Researcher: The surface this antibody Fv covers combines exposed tryptophans, valines and prolines with charged loop residues. It belongs to a Microbacterium sequence assigned to phenylalanyl-tRNA synthetase subunit beta.

The target is: MHWRRWRSQARTRIAATGPLQSLTIAELRLSEQPLTIDPHPHRRVRAWVRFGETPARVEAIVARWTPDAVGIRFTIGGASHRCWVWLGAVETI

The starting design is: VH: EVQLVESGAEVKKPGSSVKVSCKASGGTLSTYLISWVRQAPGQGLEWMGRILPLLGDTRYAQKFQGRVTITADESTSTAYMELSSLRSEDTAVYYCARSRRRRGKYAMAYWGQGTTVTVSS VL: QSALTQPASVSGSLGQSVTISCTGTSSDVRKYKIVSWYQQHPGKAPNLMIYDTKPASGVSNRFSGSKSGNTASLTISGLQAEDEADYYCSSYDSSGIGVFGGGTKLTVL

How do they meet?

Modeller: The structures and binding effects are computed, not measured, and may be mistaken. HC and LC mark the binder's heavy and light chains, each numbered sequentially; unmarked residues are the target's. CDR-H2 lies against Arg43, Val62 and Trp65, CDR-H3 covers Pro67, Asp68 and Trp86, and the light chain meets Glu32 and Gln33.

Researcher: What does HC Leu55→Glu do?

Modeller: It is predicted to bind far worse than the start. The leucine rests on Val62 and Trp65, with a backbone hydrogen bond to Arg43. Glutamate yields no reliable pose, probably because this greasy patch accommodates charge poorly.

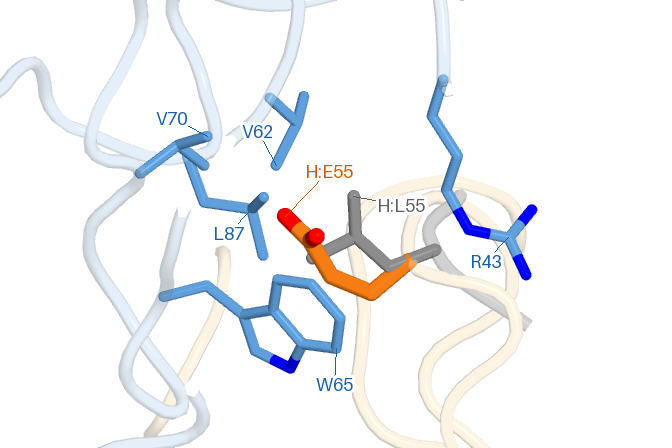
HC Leu55→Glu overlaid on the earlier pose near Val62 and Trp65, with the old side chain gray, the new orange and target residues blue. Only one of the repeated predictions is pictured each time, with dashes for its possible hydrogen bonds; a bond that most other predictions lack is treated as absent in the text.

Researcher: And LC Ser94→Phe, in CDR-L3?

Modeller: Predicted binding is about the same. Serine grazes Pro34, while phenylalanine lies against Ser31 and Glu32 without evident benefit. The start remains the running best.

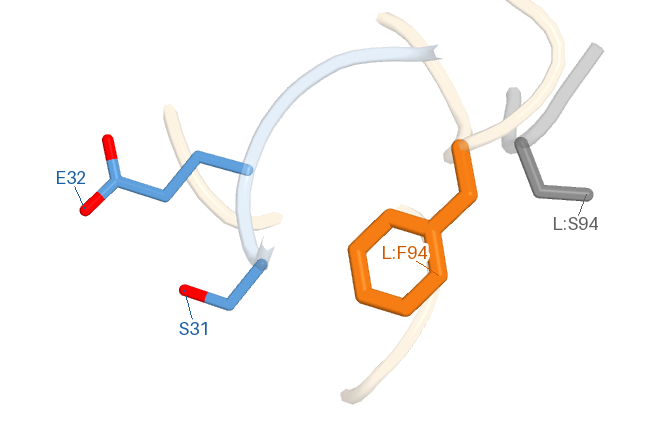
LC Ser94→Phe beside Ser31 and Glu32.

Researcher: What about HC Gly56→Glu/Asp57→Lys?

Modeller: This variant is predicted to bind far worse and cannot be placed reliably. Originally, the glycine brushes Arg43 and the aspartate hydrogen-bonds to Trp65. Lysine cannot accept a bond from the indole NH, a plausible cause, though either replacement could contribute.

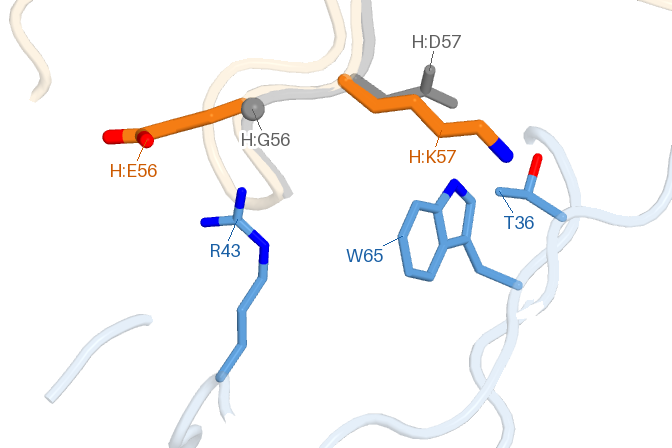
HC Gly56→Glu/Asp57→Lys overlaid on the earlier pose, with Thr36, Arg43 and Trp65.

Researcher: How does HC Gly56→Pro fare?

Modeller: It is predicted to bind far better and becomes the running best. Proline makes no persistent contact itself. However, the backbone bond to Arg43 passes from HC Leu55 to HC Leu54, which trades Thr92 for Val45, and HC Arg59 gains Pro34. Proline restricts the backbone, so it may hold CDR-H2 in a favorable shape.

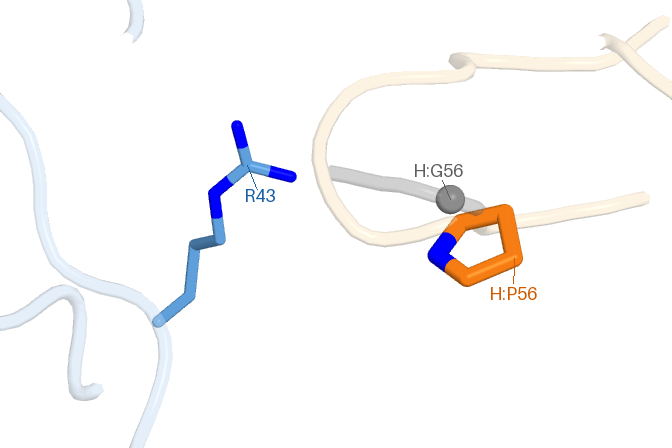
HC Gly56→Pro near Arg43.

Researcher: What follows from HC Leu54→Met/Arg101→His?

Modeller: The pair is predicted to bind far worse than the running best. Methionine keeps Val45 and adds Leu87, Val90 and Thr92, but the backbone bond to Arg43 disappears. Neither side chain at HC position 101 holds a steady contact, yet CDR-H3 loses packing against Trp86 and a backbone bond to Asp68. These losses may outweigh the added packing; neither replacement can be singled out.

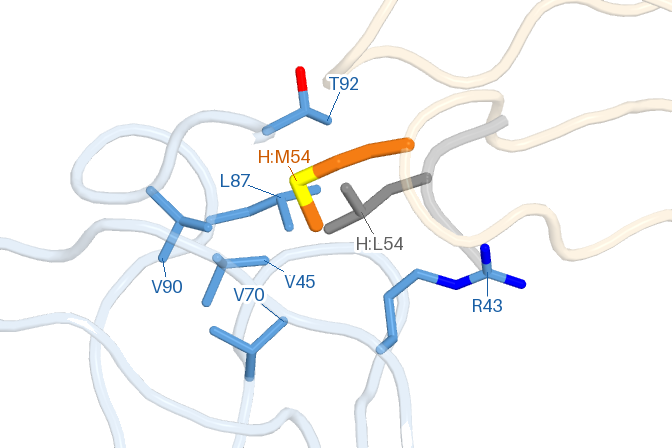
HC Leu54→Met among Arg43, Val45, Leu87, Val90 and Thr92.

Researcher: And HC Arg59→Tyr?

Modeller: It is predicted to bind far worse. Arginine lies along Pro34 and hydrogen-bonds to Thr36, whereas tyrosine leaves the pose uncertain. A rigid ring probably cannot reproduce that flexible reach.

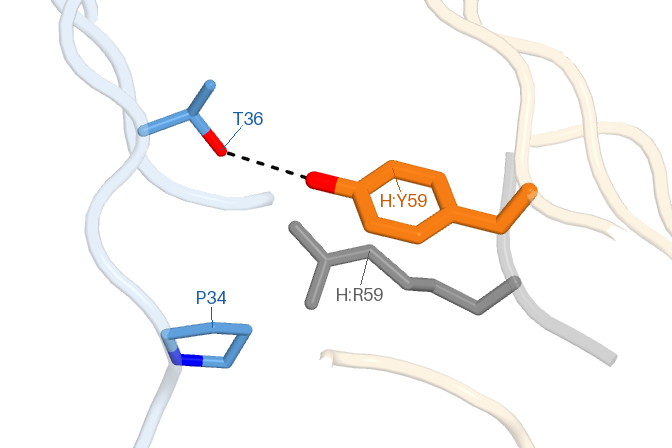
HC Arg59→Tyr beside Pro34 and Thr36.

Researcher: What happens with HC Leu55→Val?

Modeller: Valine is predicted to bind better and is carried forward. It keeps the Trp65 contact, while HC Lys105 gains Leu87 and HC Tyr106 gains a hydrogen bond to Gln33. A shorter nonpolar side chain may let the neighboring loops settle more closely.

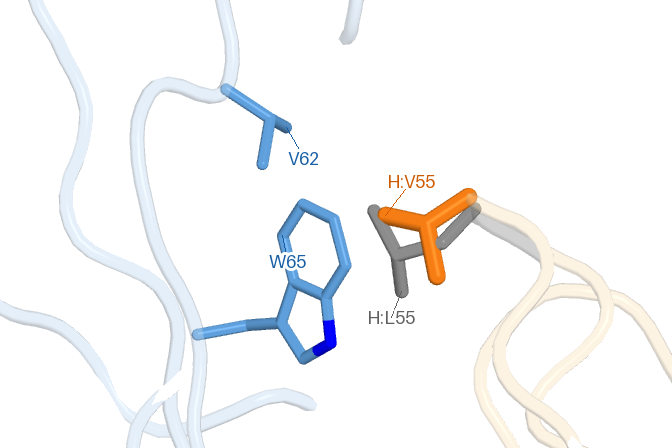
HC Leu55→Val with Val62 and Trp65.

Researcher: How about HC Pro53→His/Val55→Tyr?

Modeller: That combination is predicted to bind far worse, with no dependable pose. The proline only skims Arg43, and the valine sits on Trp65. Tyrosine might crowd that spot, or losing proline might reshape the loop.

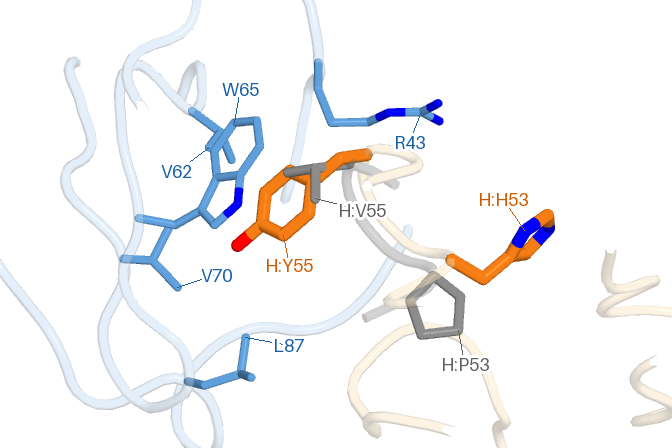
HC Pro53→His/Val55→Tyr near Arg43, Val62 and Trp65.

Researcher: And HC Arg103→Ser/LC Ser94→Arg?

Modeller: Binding is predicted to stay about level, so neither is kept. HC position 103 loses Trp86, while the new LC arginine turns glancing contacts into packing against Ser31 and Glu32, with a hydrogen bond to the Ser31 backbone. Gain and loss may cancel.

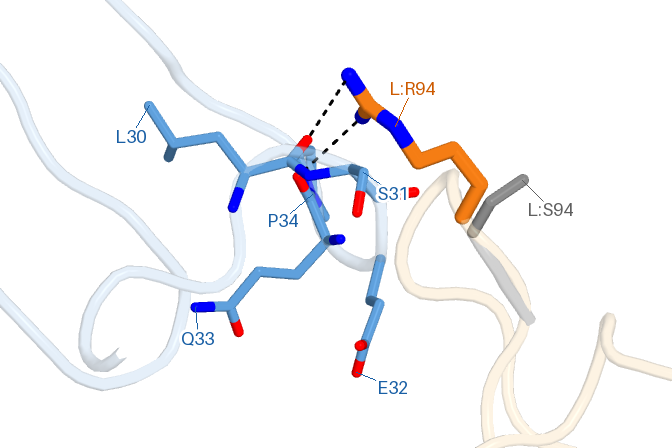
LC Ser94→Arg alongside Ser31, Glu32, Gln33 and Pro34.

Researcher: What does HC Leu54→Glu do?

Modeller: It is predicted to bind far worse, and no trustworthy pose emerges. Leucine nestles against Arg43 and Val45 while its backbone bonds to Arg43. Despite that nearby positive charge, the surroundings are largely nonpolar and probably disfavor a carboxylate.

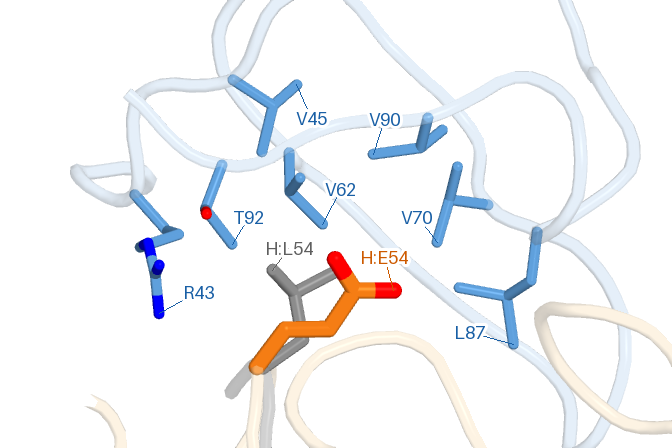
HC Leu54→Glu overlaid on the earlier pose among Arg43, Val45, Leu87 and Val90.

Researcher: And HC Arg101→Leu, in CDR-H3?

Modeller: This one is predicted to bind worse. Leucine settles on Gly88, which arginine only grazes, but HC Arg103 loses Trp86 and HC Lys105 loses Leu87. The local gain seems to cost the rest of the loop.

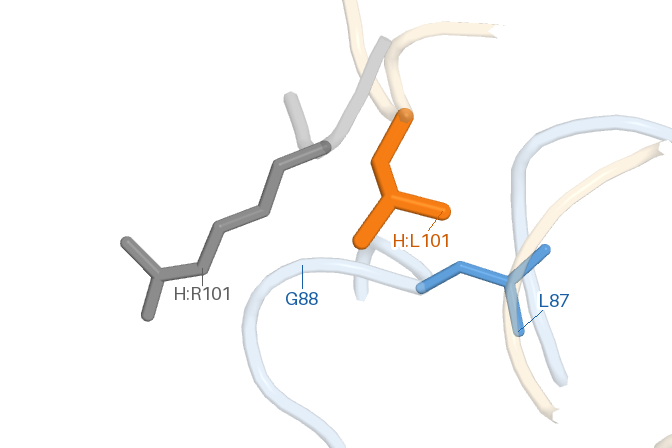
HC Arg101→Leu near Leu87 and Gly88, with the old binder overlaid on the new pose.

Researcher: What comes of HC Asp57→Ile?

Modeller: The variant is predicted to bind far worse and has no convincing pose. Isoleucine's side chain cannot accept the hydrogen bond that aspartate takes from Trp65, suggesting that this tryptophan needs a polar partner as well as nonpolar cover.

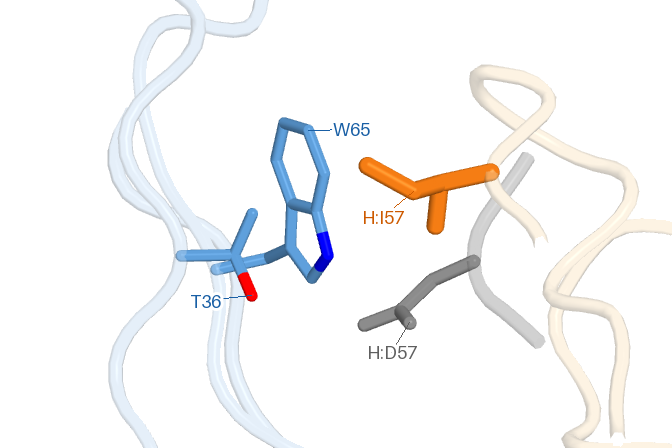
HC Asp57→Ile beside Thr36 and Trp65.

Researcher: How does HC Lys105→His/LC Arg30→Asn compare?

Modeller: It is predicted to bind worse. Histidine hydrogen-bonds to Arg29 in place of lysine's contacts with Asp68 and Leu87; LC position 30 has no steady contact either way. The pose shifts, gaining packing on Trp86, Gly88 and Val90 but losing contacts that include HC Glu74's salt bridge to Arg43. That rearrangement may explain the decline.

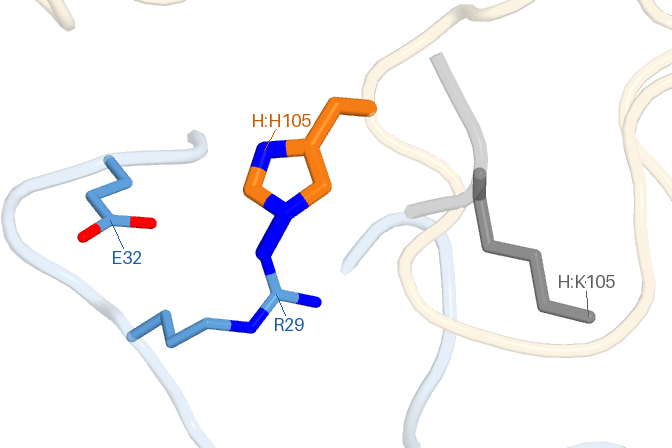
HC Lys105→His near Arg29 and Glu32, with the old binder overlaid on the new pose.

Researcher: And HC Arg103→Met?

Modeller: Methionine is predicted to bind far worse. The Trp86 contact goes, while HC Arg101 gains Gly88. Arginine suits an aromatic face, but the earlier serine variant loses the same contact and stays level, so contacts alone don't explain a drop this large.

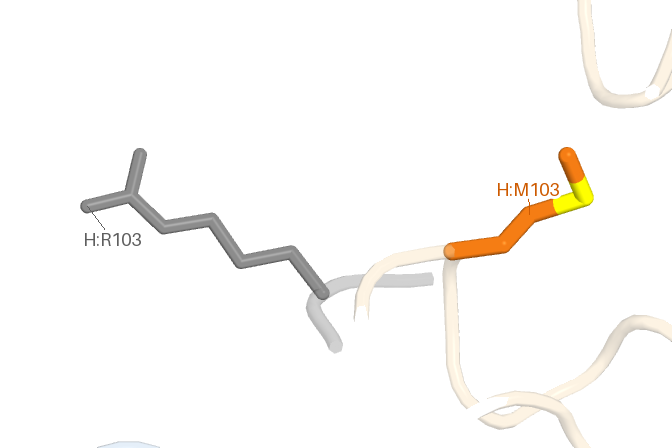
HC Arg103→Met, with the old binder overlaid on the new pose.

Researcher: What about HC Leu33→His/Tyr106→Arg?

Modeller: The pair is predicted to bind better, and both join the running best. Where leucine hardly reaches Pro67, the CDR-H1 histidine rests against it and hydrogen-bonds to its backbone. Arginine keeps Pro67 but gives up Gln33 and sits near Arg29, a potentially repulsive pairing. HC Lys105 leaves Leu87 and takes over Trp86 from HC Arg103, while HC Arg101 engages Gly88. Histidine's bond is a plausible benefit, but no variant isolates it.

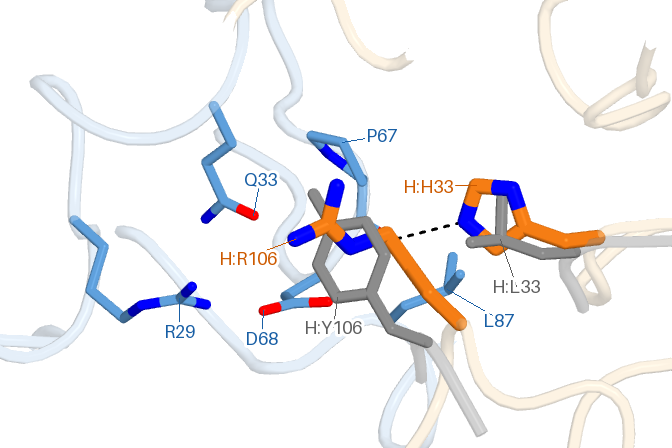
HC Leu33→His/Tyr106→Arg with Arg29, Gln33, Pro67 and Asp68.

Researcher: And HC Arg101→Val/LC Ile97→Leu?

Modeller: Predicted binding hardly changes, so the running best stands. Arginine's hydrogen bonds to the Gly88 and Val90 backbones give way to valine packing against Asp68, perhaps an even exchange. Trp86 passes back from HC Lys105 to HC Arg103, and LC position 97 makes no lasting contact in either form.

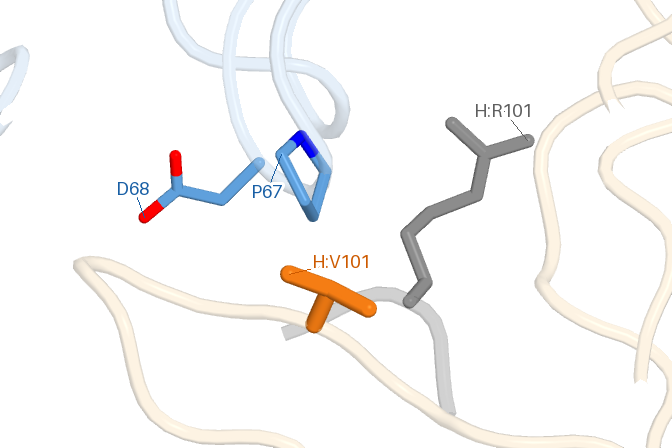
HC Arg101→Val near Pro67 and Asp68, with the old binder overlaid on the new pose.

Researcher: What does HC Thr31→Ser/LC Gly96→Gln give?

Modeller: It is predicted to bind far worse. Serine exchanges threonine's packing against Val90 for a bond to its backbone and contact with Leu87. Glutamine covers Pro34, which glycine only brushes, and bonds to Thr36. Despite further gains nearby, HC Arg59 loses Pro34, HC Glu74 loses its Arg43 salt bridge, and HC Lys105 loses Trp86. The new contacts may displace more valuable ones.

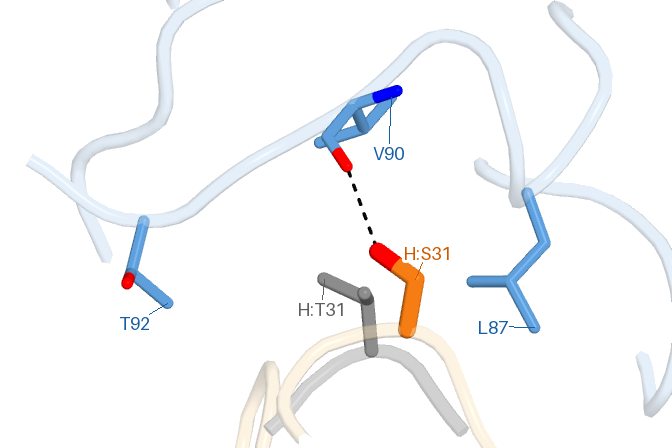
HC Thr31→Ser beside Leu87, Val90 and Thr92.

Researcher: And HC Arg101→Val/Ala109→Glu?

Modeller: This variant is predicted to bind about as well as the running best and is not kept. Valine again trades Gly88 and Val90 for Asp68, and Trp86 returns to HC Arg103. HC Gly104 adds a backbone bond to Asp68, possibly compensating, while HC position 109 has no stable contact before or after.

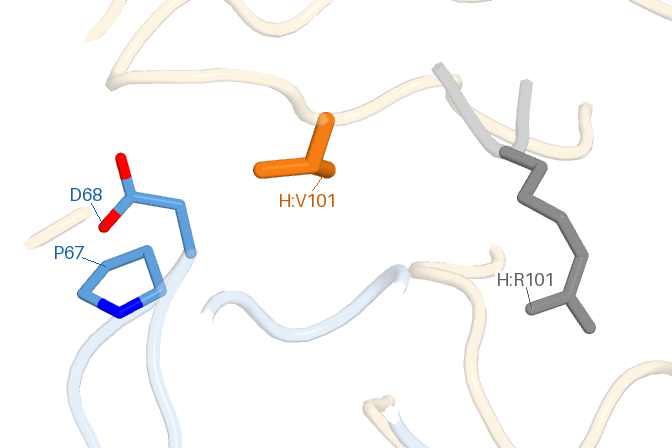
HC Arg101→Val beside Pro67 and Asp68, with the old binder overlaid on the new pose.

Researcher: Which design is best overall?

Modeller: The one carrying HC Leu33→His/Leu55→Val/Gly56→Pro/Tyr106→Arg. It is predicted to bind far better than the start, with a confidently modelled interface.

Its sequence is: VH: EVQLVESGAEVKKPGSSVKVSCKASGGTLSTYHISWVRQAPGQGLEWMGRILPLVPDTRYAQKFQGRVTITADESTSTAYMELSSLRSEDTAVYYCARSRRRRGKRAMAYWGQGTTVTVSS VL: QSALTQPASVSGSLGQSVTISCTGTSSDVRKYKIVSWYQQHPGKAPNLMIYDTKPASGVSNRFSGSKSGNTASLTISGLQAEDEADYYCSSYDSSGIGVFGGGTKLTVL

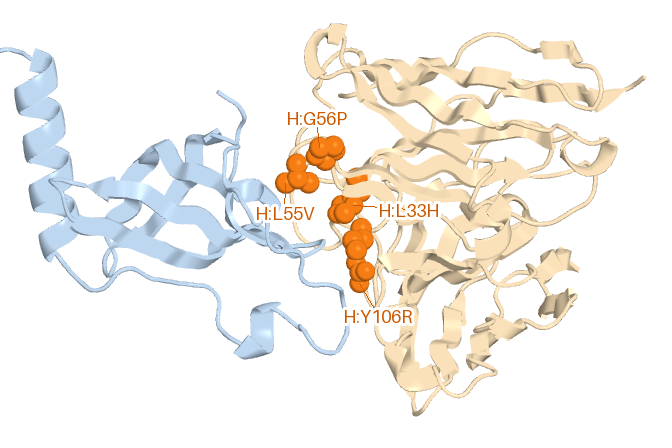
The whole final complex, with the target pale blue, the binder pale orange and side chains that differ from the start as orange spheres.

Researcher: What does this target want from a binder?

Modeller: The predictions favor a closely fitted CDR-H2: HC Leu54 against Arg43, a compact nonpolar HC Val55 on Trp65, and HC Pro56, probably for shape. They also favor a hydrogen-bond acceptor for Trp65, supplied by HC Asp57, and a long donor for Thr36, supplied by HC Arg59.

Around that core, they favor HC His33 and HC Arg106 together at Pro67, and a long basic side chain from CDR-H3 against Trp86. The modelled interface also pairs HC Glu74 with Arg43 and LC Lys33 with Glu32 in salt bridges. LC position 94 appears tolerant, as does HC position 101 toward valine in the pairs examined.

The predictions argue against negative charge at HC positions 54 and 55, against giving up the hydrogen bonds at HC positions 57 and 59, and against adding contacts at the expense of those already holding Arg43, Pro34 and Trp86.